The target is an HU domain-containing protein from Chloroflexota.

Target sequence: MARIMQAVRDYGPKVKLNPTAQLEQVADWMAMRTGLNKSEIQMVLQETNEAILYFNSQGTPVKLPGVGTFTPSVSREGTFKINFRADAGLKKRINAGDAYSGQMINKNRIGLDNAGYKELWDADHADDPLDV

Starting binder sequence: SEEIRRRIRHSKRVLRATQKQKRYAERKLKQTSDPEAKAIYRLLINFNKLIIAAIKNYIKDGKEELARVES

Here is the predicted structure of the unmutated complex.
């Protein structure tokens, strides 16, 4: 049973990531579309992280409409995390029609069932067939 | 206590600058017809709202600290 998740991980569809867009690139893009000054946009974006830290450090979640929610949590060992959950609207929009335009690995395997993964796994692991 | 007063004065200046920036973005939102530019202006307005709320609370905390120290 844990083996099916390994087969999906090894043979299933994946996003092929591009290099990370840095803050300056994001601010440039926003400035080009609005006519606002890039430096002012960068300042707002930079100050936003301080505001998130301020509220989360006091146990207050932060919701940014159209972006998502930042929620503090703590581990058993006392390590604090700031957890992010993307806004439902963003998640819906990236899945709409042909909104995703990036590269994928194994795109043709979207929707493949467990029997299909067994076939892929067993072809490479004749001595250790997948138990589905 | 003079240190606390300095921090409050500085925070008030930052608050005014941030409120000004929010008002500017609000004016631009009204003046533009491009839906994509409108969405970006709304996002920036929401960021400024968050920053304003944080600064207002920081000033409030500072005023309470000042009152405690000077009582």
């Amino acid at each position: 049973m844990a083996r099916i998740m390994q087969a999906v991980r090894d043979y299933g569809p994946k996003v092929k990531l591009n290099p990370t867009a840095q803050l300056e690139q994001v601010a440039d893009w926003m400035a080009m579309r609005t006519g606002l000054n890039k430096s002012e946009i960068q300042m707002v974006l930079q100050e936003t992280n301080e505001a998130i830290l301020y509220f989360n450090s006091q146990g207050t979640p932060v919701k940014l409409p159209g972006v998502g929610t930042f929620t503090p949590s703590v581990s058993r060992e006392g390590t604090f995390k700031i957890n992010f959950r993307a806004d439902a609207g963003l998640k819906k929009r990236i899945n709409a029609g042909d909104a995703y335009s990036g590269q994928m690995i194994n795109k043709n395997r979207i929707g493949l069932d467990n029997a299909g993964y067994k076939e892929l796994w067993d072809a490479d692991h004749a001595d250790d067939p997948l138990d589905v | 206590s003079e240190e606390i007063r300095r921090r409050i004065r500085h925070s008030k200046r930052v608050l005014r600058a941030t409120q000004k920036q929010k008002r500017y973005a609000e004016r631009k939102l009204k003046q533009t017809s491009d839906p994509e530019a409108k969405a970006i202006y709304r996002l920036l307005i929401n960021f400024n709202k968050l920053i304003i709320a944080a600064i207002k609370n920081y000033i409030k905390d500072g005023k309470e600290e000042l009152a405690r120290v000077e009582s």

All structures and binding effects described here are predicted by computation, and none is measured.

## Design 1: Phe47Glu

Basically, Phe47Glu pushes predicted binding downward from that of the parent sequence, meaning the best binder so far. In the binder's second helix, Phe47 rests against the target's Val44, Leu45, Leu64 and Val67. With glutamate, no reliable complex emerges, probably because burying a charge among these hydrophobic residues is costly.

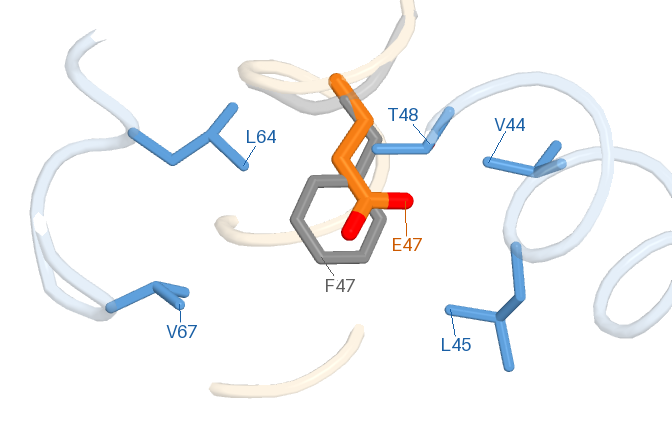
Phe47Glu overlaid on the parent's pose, with the old side chain gray, the new one orange, and target Val44, Leu45, Leu64 and Val67 blue. The close-ups each come from a single predicted structure, whose polar contacts are dashed; a bond that most other predictions lack is treated as absent in the text.

## Design 2: Asn46Tyr

Assuming the binder acquires Asn46Tyr, the complex is expected to be less stable. Asn46 only grazes the target's Leu64 and Pro65, and the tyrosine variant cannot be placed with confidence. Such slight contacts leave the loss unexplained.

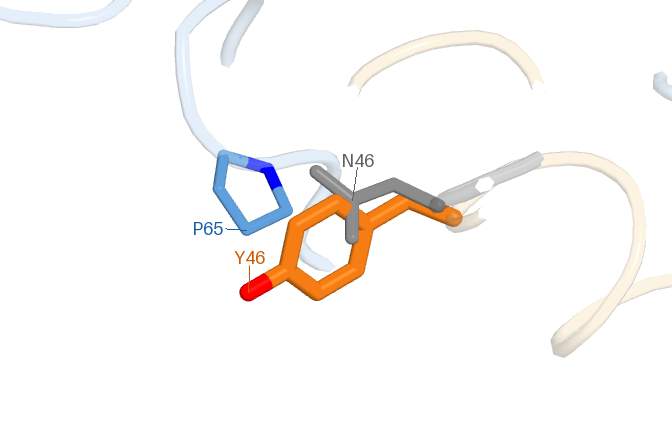
Asn46Tyr beside target Pro65.

## Design 3: Leu43Tyr

Leu43Tyr in the binder, compared with the parent sequence, produces looser predicted binding. Leu43 lightly brushes the target's Pro65 and Val67, whereas tyrosine leaves the binding arrangement uncertain. A longer, rigid side chain with a polar tip may fit poorly here.

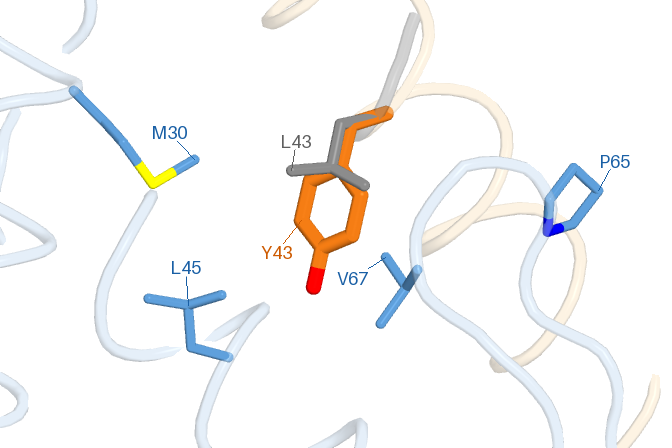
Leu43Tyr overlaid on the parent's pose, with target Met30, Leu45, Pro65 and Val67.

## Design 4: Glu36Asp

Binding is computed for Glu36Asp, which neither helps nor hurts. Both side chains lie against the target's Arg33 and form a salt bridge with it, suggesting that the shorter acid reaches well enough. The parent sequence keeps Glu36.

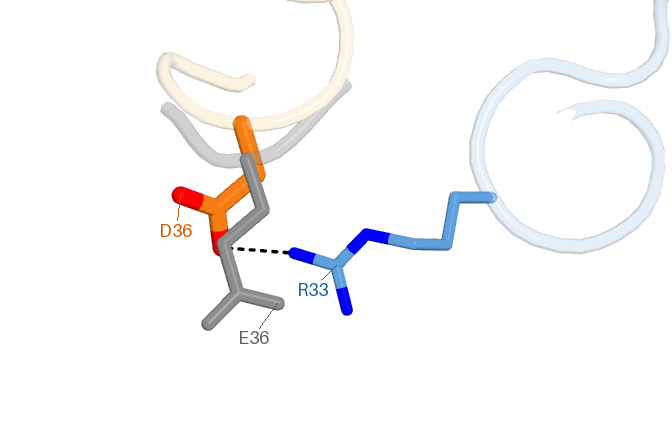
Glu36Asp beside target Arg33.

## Design 5: Leu50Pro

If the binder takes on Leu50Pro, its engagement with the target is predicted to suffer. Leu50 nestles among the target's Ala51, Phe55, Val62 and Leu64, while the proline variant has no dependable placement. Proline lacks both leucine's reach and a backbone hydrogen-bond donor, so it may disturb the helix as well as the packing.

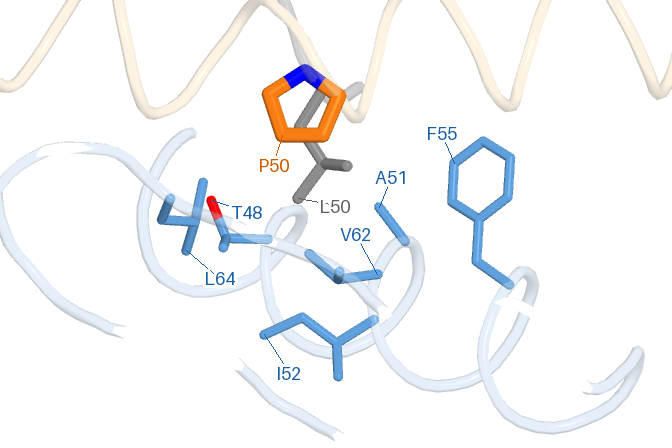
Leu50Pro overlaid on the parent's pose, with target Ala51, Phe55, Val62 and Leu64.

## Design 6: Ile51Trp

So, the Ile51Trp variant versus the parent sequence: the variant is predicted to bind more weakly. Ile51 fits against Val44, Glu47 and Thr48 on a target helix. Tryptophan yields no convincing complex, perhaps because its double ring is too bulky to lie between the helices.

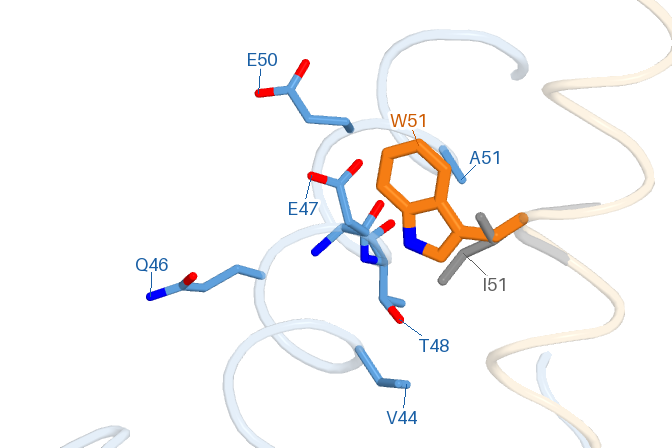
Ile51Trp overlaid on the parent's pose, with target Val44, Glu47, Thr48 and their neighbors.

## Design 7: Ala37Tyr

Basically, Ala37Tyr drives modelled binding down. The binder's small Ala37 just reaches the target's Arg33 and Thr34, and with tyrosine the binder's position becomes uncertain. A residue that makes little contact may still have little room to grow.

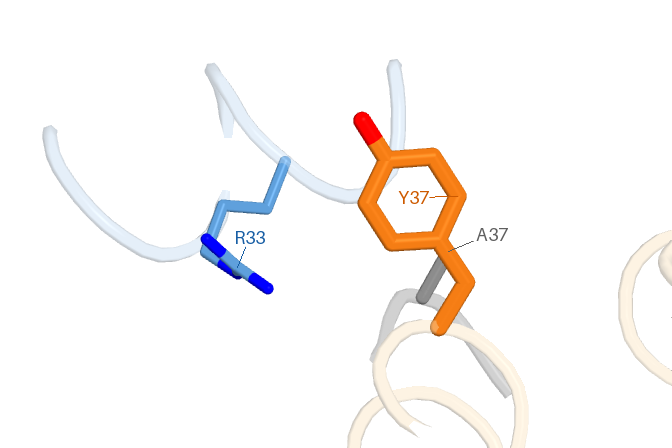
Ala37Tyr beside target Arg33.

## Design 8: Ala37Gln

Assuming the binder acquires Ala37Gln, the predicted complex is less stable. Alanine's faint contact with target Arg33 and Thr34 again gives way to an unreliable arrangement. Since both an aromatic and a flexible polar replacement fare worse, size is a plausible common cause.

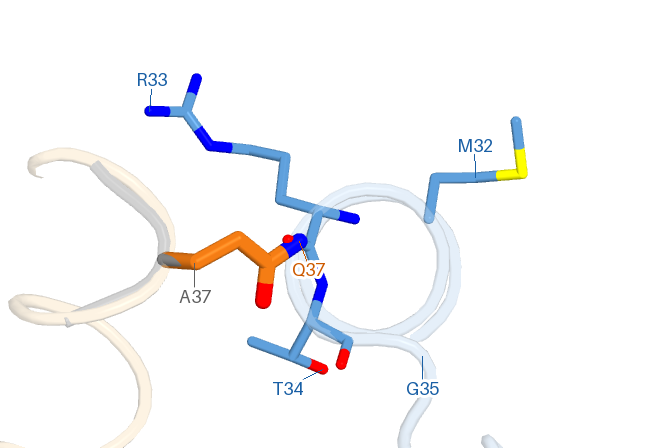
Ala37Gln overlaid on the parent's pose, with target Met32, Arg33, Thr34 and Gly35.

## Design 9: Ile55Arg

Ile55Arg in the binder, compared with the parent sequence, produces much tighter predicted binding. Ile55 has no lasting contact with the target, but arginine forms a salt bridge with the target's Glu47. Elsewhere, binder Val14 now meets that same glutamate, and binder Tyr58 settles against target Tyr54. The long, positively charged side chain probably supplies a partner for the acid and helps seat this part of the binder. Ile55Arg joins the parent sequence.

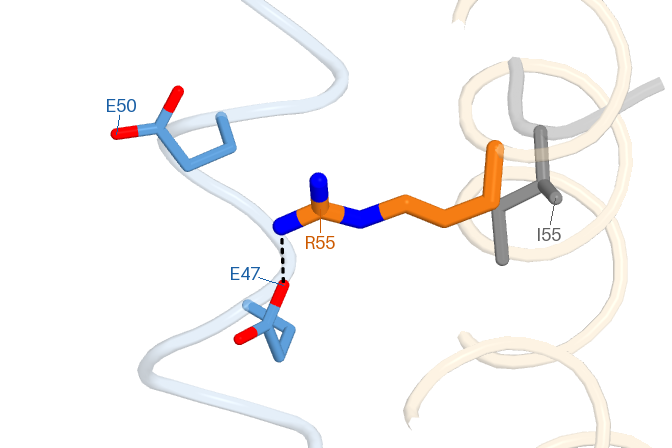
Ile55Arg with target Glu47 and Glu50.

## Design 10: Asn57Val

Binding is computed for Asn57Val, which hurts it severely. Asparagine and valine both lie against the target's Tyr54, so the contacts do not explain the drop. Losing the polar amide or adding a beta-branched residue to the helix might contribute.

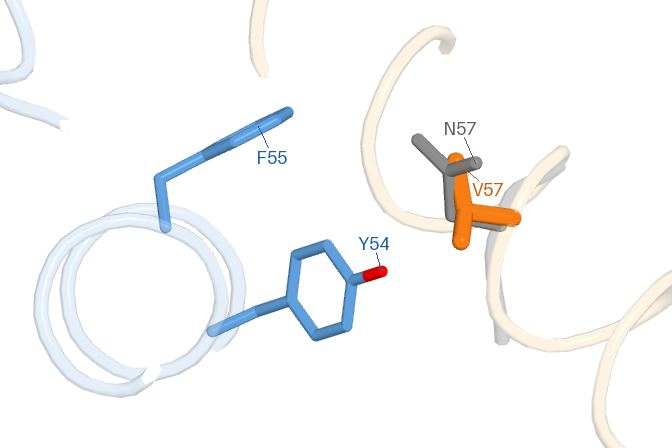
Asn57Val with target Tyr54 and Phe55.

## Design 11: Gln21Phe

If the binder takes on Gln21Phe, its engagement with the target is expected to improve. Gln21, in the first helix, merely skims the target's Glu40, Met43 and Val44. Phenylalanine presses against target Leu36, Glu40, Ile41 and Val44, and its ring likely covers this largely hydrophobic patch better than an amide can. Binder Ala17, Asn48 and Ala54 also gain contacts with target Met43, Val44 and Tyr54, respectively. The parent sequence now carries Gln21Phe+Ile55Arg.

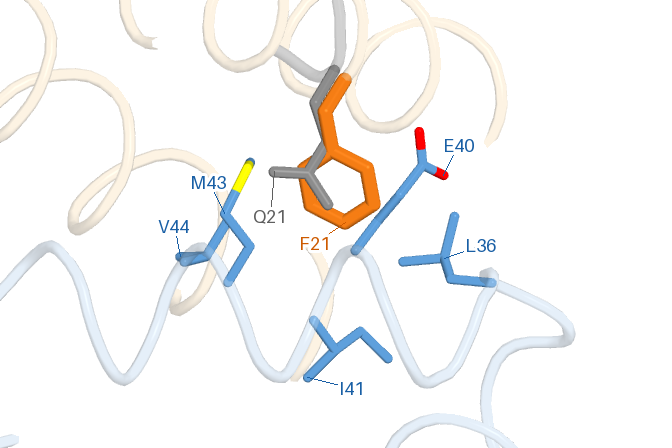
Gln21Phe with target Leu36, Glu40, Ile41, Met43 and Val44.

## Design 12: Tyr41His

So, the Tyr41His variant versus the parent sequence: they are predicted to bind about equally. Histidine keeps the contacts with target Thr34 and Leu36 but loses tyrosine's hydrogen bond to the Thr34 backbone. Binder Ala25 and Lys28 move into contact with Leu36, which may compensate. Tyr41 stays in the parent sequence.

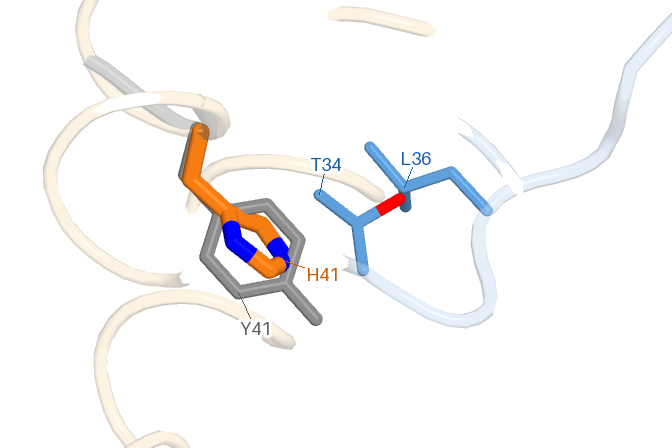
Tyr41His with target Thr34 and Leu36.

## Design 13: Arg55His

Basically, Arg55His lowers predicted binding. The salt bridge to target Glu47 becomes a hydrogen bond, and binder Leu44 loses contact with target Met30. Histidine is shorter and usually neutral, which supports the idea that this position benefits from arginine's charge and reach.

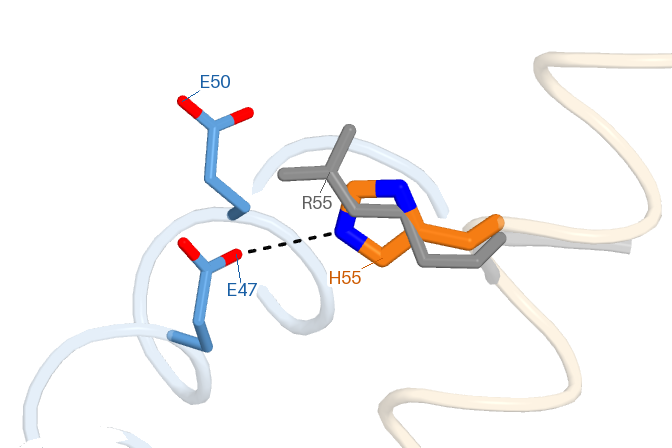
Arg55His with target Glu47 and Glu50.

## Design 14: Tyr58Met

Assuming the binder acquires Tyr58Met, the complex is expected to be more stable. Both residues lean on the target's Tyr54, and binder Ala54 actually loses its contact with that ring, so the contacts offer no clear explanation. Flexible methionine may adapt more comfortably to the aromatic surface. This replacement is carried forward.

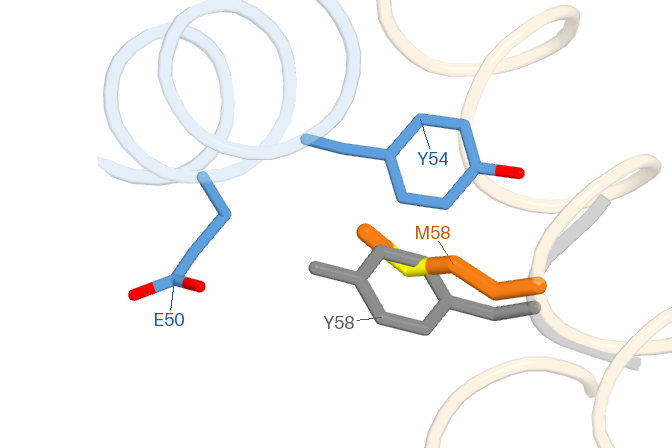
Tyr58Met with target Glu50 and Tyr54.

## Design 15: Asn48Phe

Asn48Phe in the binder, compared with the parent sequence, produces looser modelled binding. Either side chain touches the target's Val44, but binder Phe21 now loses target Leu36 and Val44 and picks up Met43. Binder Asn46 also gains a contact with target Pro65. The added ring may be crowding Phe21 off its patch.

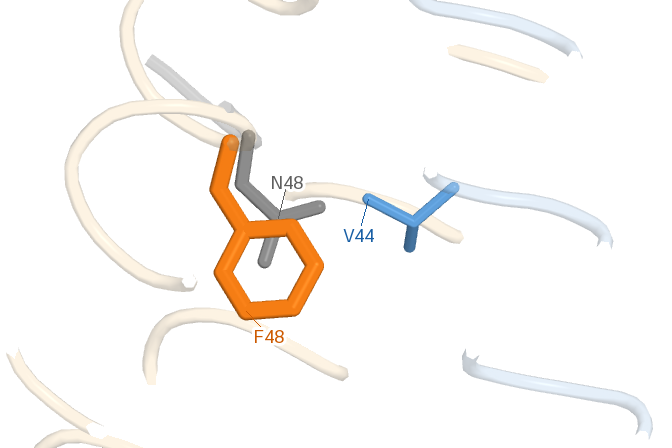
Asn48Phe beside target Val44.

## Design 16: Val14Phe

Binding is computed for Val14Phe, which hurts it. Valine sits against the target's Glu47, and phenylalanine keeps that contact while also reaching target Met43. The contacts do not account for the decline, though a large ring might be awkward beside the glutamate that pairs with binder Arg55. Val14 is retained.

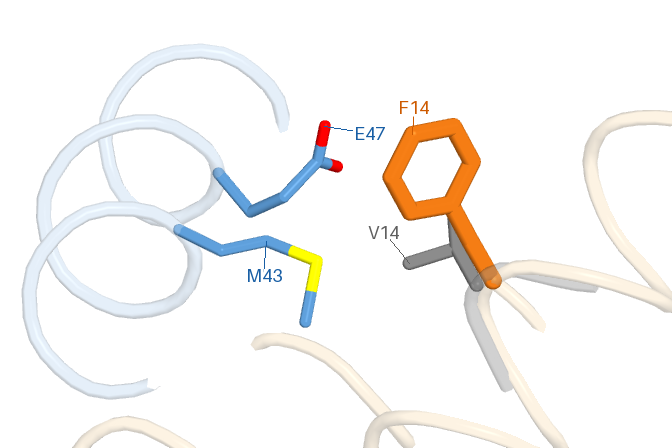
Val14Phe with target Met43 and Glu47.

## What this target wants from a binder

The best design in the series carries Gln21Phe+Ile55Arg+Tyr58Met, and its predicted binding is far better than that of the starting binder.

Final binder sequence: SEEIRRRIRHSKRVLRATQKFKRYAERKLKQTSDPEAKAIYRLLINFNKLIIAARKNMIKDGKEELARVES

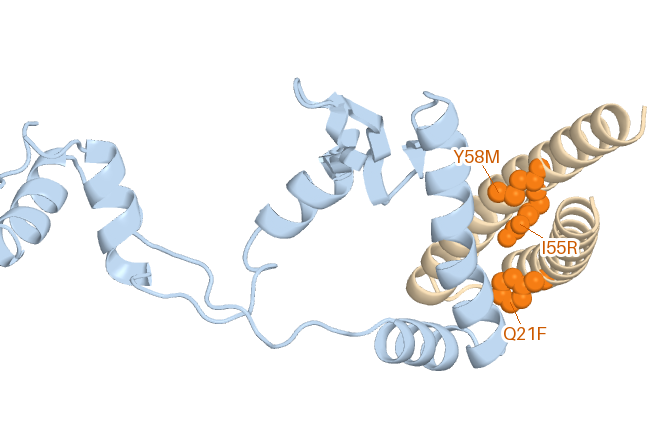
The whole final complex, with the target pale blue, the binder pale orange, and the Gln21Phe+Ile55Arg+Tyr58Met side chains as orange spheres.

The predictions favor a hydrophobic face on the binder's second helix. Ile40 and Leu44 cover the area around target Met30, while binder Phe47, Leu50 and Ile51 meet the surface formed by target Val44, Phe55, Leu64 and their neighbors. From the first helix, an aromatic ring at position 21 extends this coverage across target Leu36 and Val44.

Around that core, the predictions favor complementary charges, with arginine at binder position 55 for target Glu47 and either acid at position 36 for target Arg33. Near target Tyr54, they prefer methionine to tyrosine at binder position 58 and strongly prefer asparagine to valine at 57, while binder Asp61 supplies a hydrogen bond. Binder position 41 accepts tyrosine or histidine.

They disfavor an acid at binder position 47, proline at 50, histidine in place of Arg55, and the larger side chains tried at 14, 37, 43, 46, 48 and 51. Added bulk appears useful where it covers an available hydrophobic patch, and an extra contact alone does not ensure tighter predicted binding.